Q: The target is an HTH iclR-type domain-containing protein from Acinetobacter.

Target sequence: MNPNQKSVSNQVLAVGRTIGVLKFAVNETKPFQVSDVAKSVNDVNSFTVLRYIKTLIELGYIEKTTCFKYQATSLAKELINVSH

Starting antibody Fv, with heavy (H:) and light (L:) chains each numbered sequentially: VH: DVQLQESGPSLVKPSQTLSLTCSVTGDLDFVGMLSWIRKFPGNRLEYMGYVTQVGFTYYNPSLKSRISITRDTSKNQYYLDLNSVTTEDTATYYCANSSLAYWGQGTLVTVSA VL: DIVLTQSPATLSVTPGNSVSLSCRASQSVGTDLHWYQQKSHESPRLLIKYASERESGIPSRFRGRGRGTRFRLSINSVETEDFGMYFCQQDKRLPYTFGGGTKLEIK

In silico complex, binder last:
């Protein structure tokens, strides 16, 4: 945070990024890794991407399938209304 | 890796509340939403509902006035309450993860006078 | 609710023979149709996810196919441990639903 500047934006960037991760997950046909998401979201920090994934897990939209792999749940697919 | 286990009374009288616990051990990341399912005599399975880790719920409309699914945020425990039971609620009750890939062992609950 | 109709209700087979089980959905579920085995006094075991993907540790003699409203589970060369109940399940729409089951029994 720059202590000499006041932010004038009400935008919560993590919300937009988390929705981006959710859309990525719903469009994947196979389990994915954090690195797959990081390529898509243009995020330089895989730890930050993992925090978004963990948030989506707690919301019931993503779950772990194996060590280090994840998938969208049926709840997420219904929310986004992904076409065949 | 995750393990699920149901616990609670095996006998409940009509008009009482059926209360069950699902204890989760291992990695909670395997549990996106915790589901309850029951199997009636005669092998009919019914999806009852779910709760997420943050407390969002879904209840099958067939049960919605009688069912409550909750979570203890300080423990890895999930709860099912079913009010005003009748003998038609006699079933084996299971908890499972959101993909229904990990199931508890099940607990038979008999509703009898 | 999406109704899943399984047939036949009971299937008698001699070990070594092959069988096919049907599941029909009252409306399209795409490929969001999964198959379970349940033996006496056990919890359901996921066999096939997404119509055709075997779960880890499931023998290759189990094969699933279908999309939309018609699905089949095939068991090639049935083994004695395969006897029990088989259920299809959809998670395309809430409430998730199960078929009525097919009992696979020794002839």
């Amino acid at each position: 945070m720059n202590p000499n500047q006041k932010s004038v934006s009400n935008q919560v960037l993590a919300v937009g990024r988390t929705i981006g991760v959710l859309k990525f997950a719903v469009n994947e046909t196979k389990p994915f890794q954090v690195s797959d998401v990081a390529k898509s979201v243009n995020d330089v920090n895989s730890f930050t991407v993992l925090r978004y994934i963990k948030t989506l897990i707690e919301l019931g939209y993503i779950e772990k399938t194996t060590c280090f792999k994840y998938q969208a749940t049926s709840l997420a697919k219904e929310l986004i209304n992904v076409s065949h | 890796d995750v393990q699920l286990q149901e616990s609670g009374p095996s006998l409940v009288k009509p008009s009482q509340t059926l209360s069950l616990t699902c204890s989760v051990t291992g990695d909670l990341d395997f549990v996106g939403m915790l589901s309850w399912i029951r199997k009636f005599p005669g092998n009919r399975l019914e999806y009852m509902g779910y709760v997420t880790q943050v407390g969002f719920t879904y209840y099958n409309p067939s049960l919605k006035s009688r069912i409550s699914i909750t979570r203890d945020t300080s423990k890895n425990q999930y709860y099912l309450d079913l009010n005003s039971v009748t003998t038609e609620d006699t079933a084996t009750y299971y908890c499972a993860n959101s993909s229904l890939a990990y199931w508890g062992q099940g607990t038979l609950v008999t509703v009898s006078a | 609710d999406i109704v899943l109709t399984q047939s036949p209700a009971t299937l008698s087979v001699t070990p070594g023979n092959s069988v096919s089980l049907s599941c029909r959905a009252s409306q399209s579920v795409g490929t969001d149709l999964h198959w379970y085995q349940q033996k006496s006094h056990e919890s359901p075991r996921l066999l096939i996810k997404y119509a055709s993907e075997r779960e880890s540790g499931i023998p290759s003699r189990f094969r699933g196919r279908g999309r939309g409203t018609r699905f089949r589970l095939s068991i090639n060369s049935v083994e004695t441990e395969d006897f029990g109940m088989y259920f299809c399940q959809q998670d395309k729409r809430l409430p998730y639903t199960f078929g009525g089951g097919t009992k696979l029994e020794i002839k």

A: Every structure and every outcome here is a computational estimate, not a measurement.

Q: What is the expected affinity change for H:T52Y?

A: A large decrease from the starting design, our reference. H:Thr52 in CDR-H2 rests against target Leu59, and with tyrosine no reliable complex emerges. The ring is probably too big for that spot.

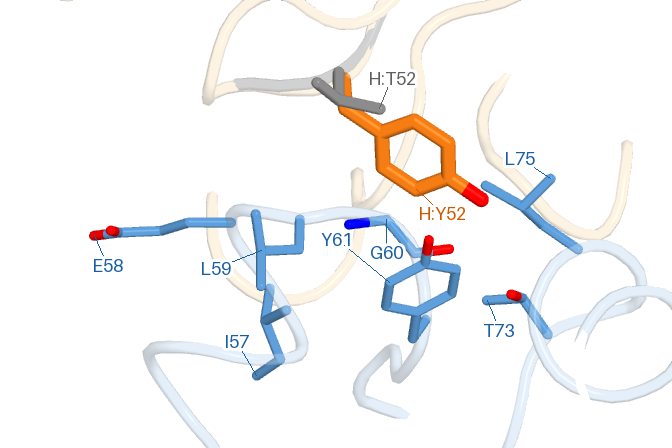
H:T52Y overlaid on the reference pose near target Leu59, with the old side chain gray, the new one orange and target residues blue. In every panel, a dashed line is a polar contact in that particular model; the text follows the consensus of the predictions, so the two can differ.

Q: What's the predicted binding outcome of L:D91T?

A: No meaningful shift, so the reference stays. L:Asp91 in CDR-L3 touches target Ser74, and threonine adds a hydrogen bond to it. L:Tyr50 also meets target Lys77, but L:Tyr96 loses its own bond to Ser74, so the changes may cancel.

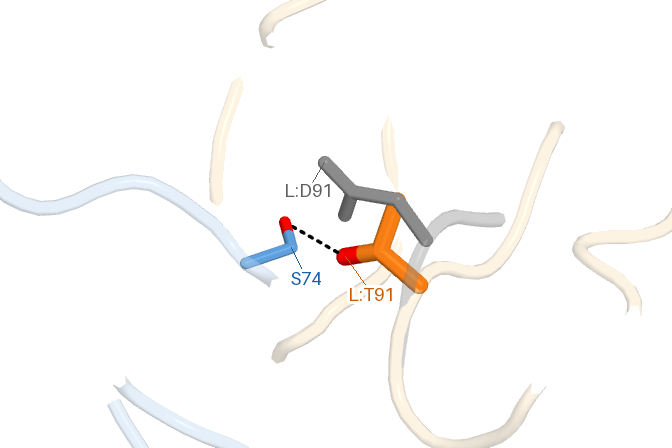
L:D91T beside target Ser74.

Q: Gain, loss or no change in predicted binding from H:M33F?

A: Gain, and this becomes the reference. H:Met33 in CDR-H1 lies against target Leu75, while phenylalanine also reaches Gly60 and Thr73. A flat, rigid ring plausibly covers this patch more fully than a flexible methionine.

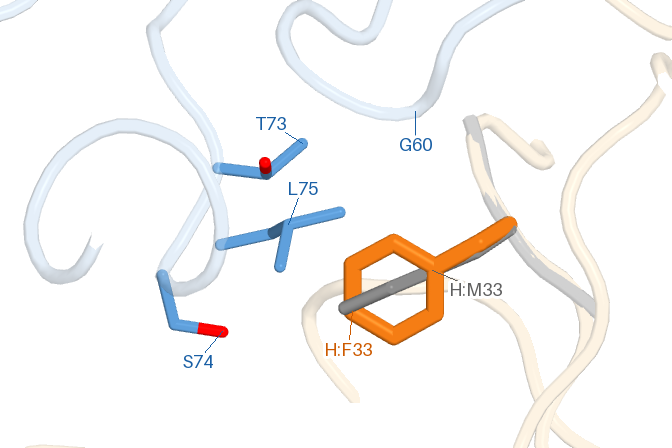
H:M33F with target Gly60, Thr73, Ser74 and Leu75.

Q: Do H:Q53R and H:F56R together make a better or a worse binder in the model?

A: A better one, and both are carried forward. In CDR-H2, H:Arg53 keeps the glutamine's packing and backbone hydrogen bond with target Glu58, and brings a complementary charge. H:Phe56 only grazes target Leu59, whereas arginine hydrogen-bonds to the Leu59 backbone and to Tyr61. H:Asp29 loses its packing against target Lys54. The new polar contacts may help, but neither substitution can be credited alone.

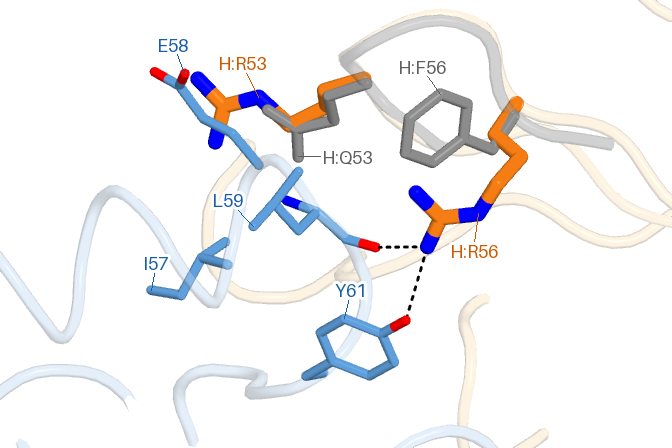
H:Q53R and H:F56R with target Ile57, Glu58, Leu59 and Tyr61.

Q: How is affinity expected to change with H:S98T?

A: It falls sharply, and serine stays. H:Ser98 in CDR-H3 hydrogen-bonds to target Glu63 and touches Thr73. Threonine keeps the Thr73 contact but loses the bond, and H:Phe33 slips off Thr73. The extra methyl may misalign the hydroxyl in a tight space.

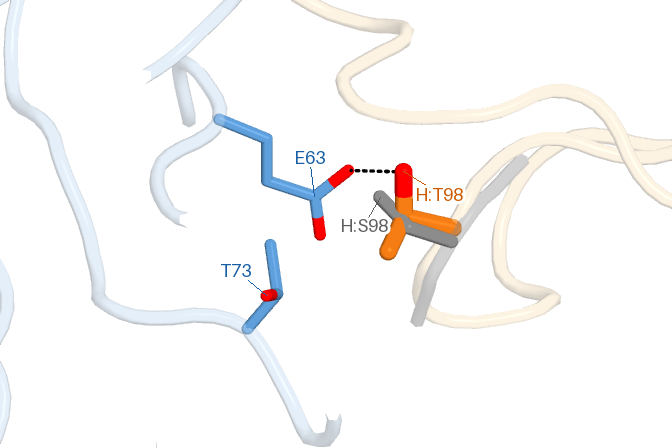
H:S98T with target Glu63 and Thr73.

Q: What's the modelled binding outcome of H:D29W?

A: No real shift, so it is not kept. H:Asp29 in CDR-H1 forms a salt bridge with target Lys54, contacts Ile57 and Lys64, and makes a backbone hydrogen bond with Lys64. Tryptophan gives up the salt bridge, keeps the rest, and lies against Leu50, Lys54 and Tyr70. H:Arg56 also loses its bond to the target Leu59 backbone. Broader packing seems to offset the polar losses.

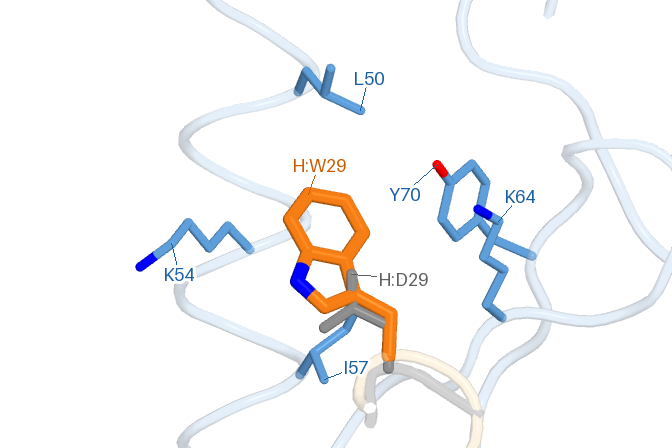
H:D29W with target Leu50, Lys54, Ile57, Lys64 and Tyr70.

Q: Is the prediction for L:Y50S a gain, a loss or no change?

A: Essentially no change, and the reference stands. L:Tyr50 in CDR-L2 hydrogen-bonds to target Lys77, while the shorter serine makes no lasting contact. H:Asp29 regains its packing against target Lys54. The Lys77 bond appears dispensable.

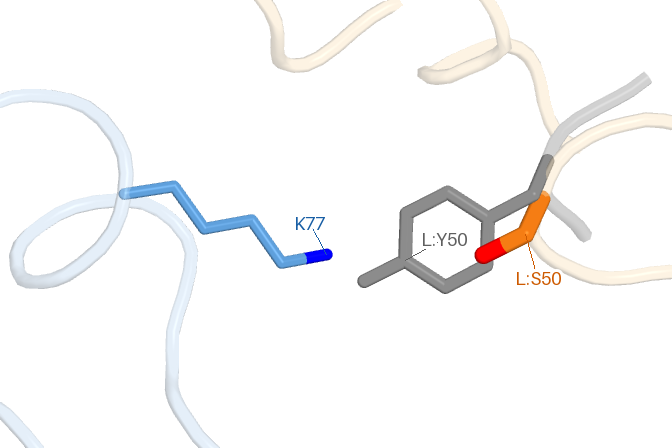
L:Y50S near target Lys77.

Q: Is H:S99D predicted to make a better or a worse binder?

A: A much worse one, so it is dropped. H:Ser99 in CDR-H3 hydrogen-bonds to target Glu63 through both backbone and side chain. With aspartate, the binder has no dependable placement. Swapping a hydroxyl donor for a negative charge beside a glutamate probably causes repulsion.

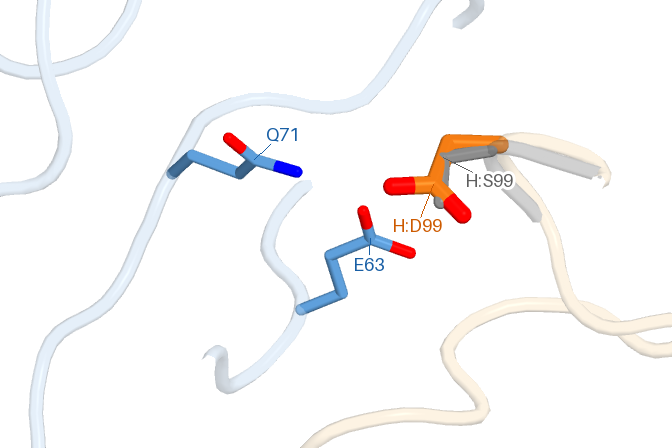
H:S99D overlaid on the reference pose near target Glu63 and Gln71.

Q: What affinity change is expected from H:N97H with H:S99T?

A: A large decrease, and neither is kept. H:Asn97 and H:Ser99 in CDR-H3 both hydrogen-bond to target Glu63, and the new design's binding geometry is uncertain. Histidine and threonine can donate hydrogen bonds too, so their shapes may be the problem, though either could be responsible.

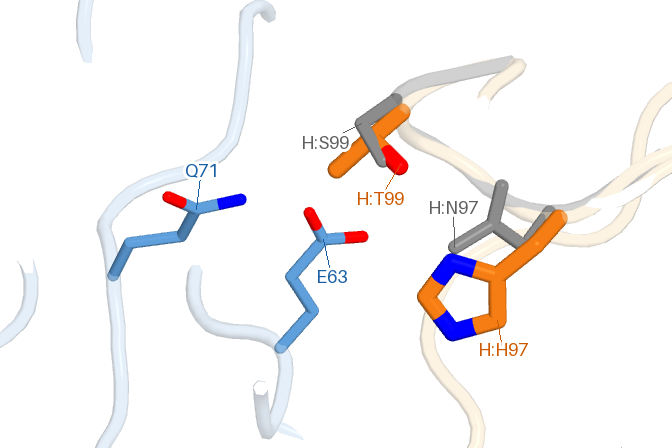
H:N97H and H:S99T overlaid on the reference pose near target Glu63 and Gln71.

Q: What's the computed binding outcome of H:R56Y with H:N97K?

A: A steep reduction, leaving the reference unchanged. The substitutions replace H:Arg56, which bonds to target Leu59 and Tyr61, and H:Asn97, which bonds to Glu63. No credible complex results. Lysine complements Glu63 in charge but may be too long, although its effect cannot be separated from the tyrosine's.

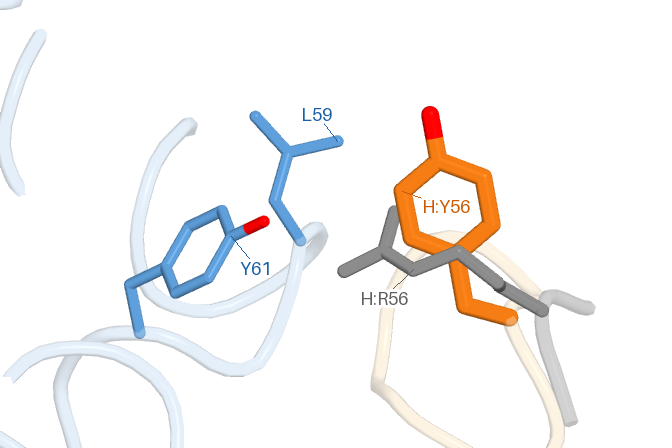
H:R56Y overlaid on the reference pose near target Leu59 and Tyr61.

Q: Predicted gain, loss or no change from H:T52S with H:S98R?

A: A heavy loss, so both are discarded. Serine removes a methyl from H:Thr52, beside target Leu59, and arginine replaces the small H:Ser98, beside Glu63 and Thr73. The docking becomes unreliable. Crowding at H:98 would fit the earlier threonine result, but H:T52S may contribute.

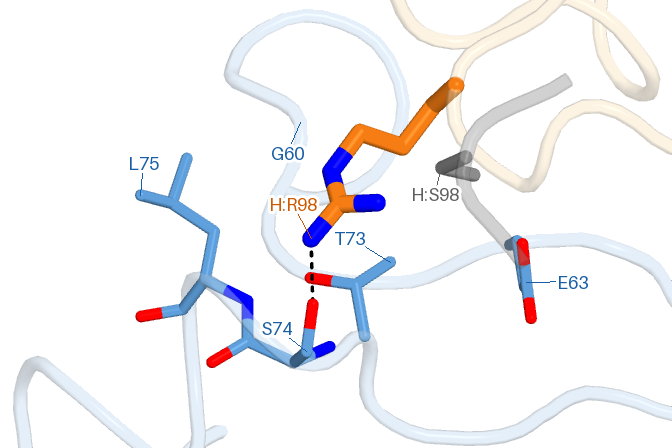
H:S98R with target Gly60, Glu63, Thr73, Ser74 and Leu75.

Q: Does the model make H:G32S a better or a worse binder?

A: A better one, and it becomes the reference. H:Gly32 in CDR-H1 only brushes target Ile57, Gly60, Ile62 and Glu63. Serine hydrogen-bonds to the backbones of Ile57 and Ile62 and nestles against Ile57, Gly60 and Glu63, while H:Asp29 regains packing on target Lys54. H:Arg53 and H:Val54 lose their backbone bonds to target Glu58, and H:Ser98 leaves Thr73. Filling a small gap with a hydroxyl apparently outweighs those losses.

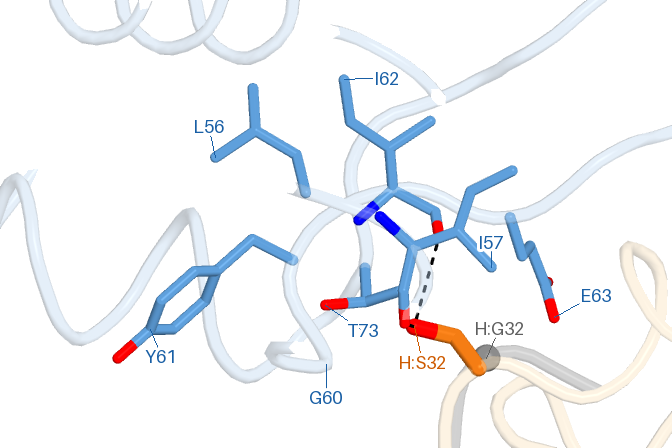
H:G32S with target Ile57, Gly60, Ile62, Glu63 and their neighbors.

Q: What is the expected affinity change for H:Y102S with L:L94D?

A: A large decrease, and the reference holds. H:Tyr102 in CDR-H3 just skims target Thr66, and L:Leu94 in CDR-L3 just skims Leu75 and Glu78, yet replacing them leaves no trustworthy complex. Such light contacts don't explain the result. Aspartate might repel Glu78, or the original residues might support the antibody's own loops.

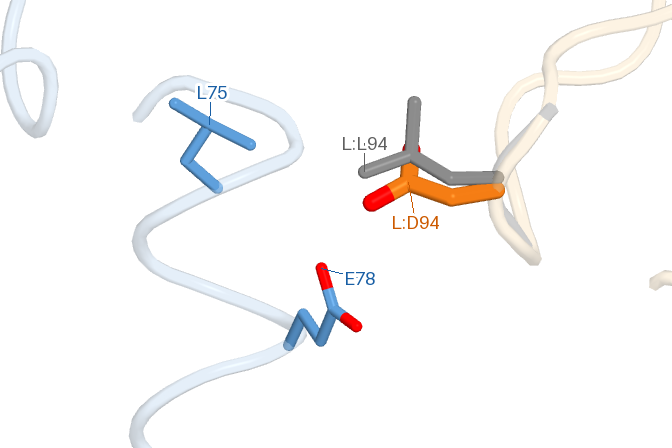
L:L94D overlaid on the reference pose near target Leu75 and Glu78.

Q: What's the predicted binding outcome of H:S32R with L:K92S?

A: A severe reduction, so neither is adopted. H:Ser32 sits closely against the backbone of target Ile57 and Ile62, whereas L:Lys92 in CDR-L3 hardly reaches His84. The model cannot settle on a binding mode. Arginine overfilling the serine's niche is the likelier cause, though this design doesn't isolate it.

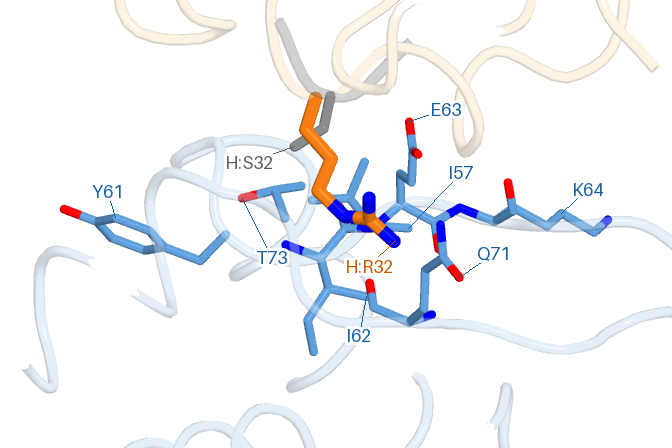
H:S32R overlaid on the reference pose near target Ile57, Ile62, Glu63 and surrounding residues.

Q: Gain, loss or no change in modelled binding from H:D27G?

A: A large loss, and aspartate stays. H:Asp27 in CDR-H1 leans on target Lys64 and forms a salt bridge with it, while glycine holds no stable contact. H:Ser32 also loses its packing against target Ile57, and H:Arg53 its salt bridge with Glu58. Removing the charge and loosening the loop may both matter.

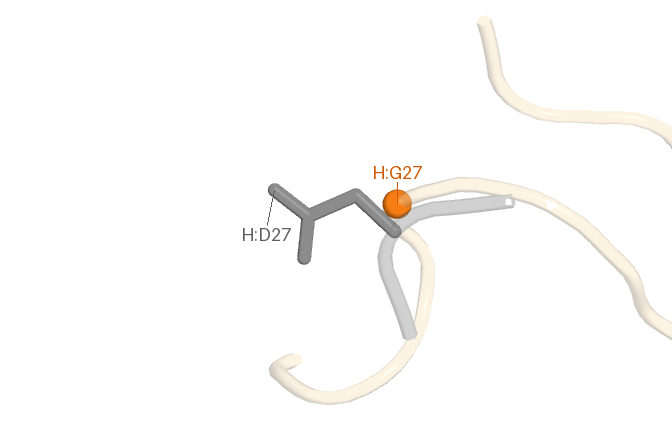
H:D27G with the reference binder overlaid on the new pose, where no target residue is close enough to be drawn.

Q: Which design comes out best overall?

A: The one carrying H:G32S, H:M33F, H:Q53R and H:F56R. It is predicted to bind far better than the start, with a confidently modelled interface.

Its sequence: VH: DVQLQESGPSLVKPSQTLSLTCSVTGDLDFVSFLSWIRKFPGNRLEYMGYVTRVGRTYYNPSLKSRISITRDTSKNQYYLDLNSVTTEDTATYYCANSSLAYWGQGTLVTVSA VL: DIVLTQSPATLSVTPGNSVSLSCRASQSVGTDLHWYQQKSHESPRLLIKYASERESGIPSRFRGRGRGTRFRLSINSVETEDFGMYFCQQDKRLPYTFGGGTKLEIK

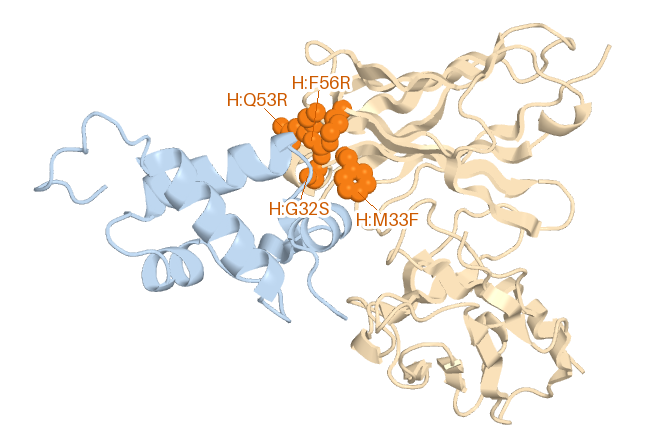
The whole final complex, with the target pale blue, the binder pale orange and the side chains that differ from the start as orange spheres.

Q: What does this target want from a binder?

A: The predictions favor an interface carried mainly by the heavy chain. Target Glu63, on a strand, suits compact, neutral hydrogen-bond donors: H:Asn97, H:Ser98 and H:Ser99. The neighboring Lys64 suits the negative charge of H:Asp27. The niche between target Ile57 and Ile62 favors a small hydroxyl at H:32, and the patch formed by Gly60, Thr73 and Leu75 favors an aromatic ring at H:33. The helix end at target Glu58 and Leu59 suits arginines at H:53 and H:56, judged as a pair, alongside the compact H:Thr52.

H:29 tolerates either a salt bridge or aromatic packing, and L:50 and L:91 each accept a small polar replacement. The predictions argue against bulk at H:52 and probably H:32, enlarged or acidic side chains around target Glu63, and removing the partner of Lys64. They also caution against assuming that residues with little target contact are free to change.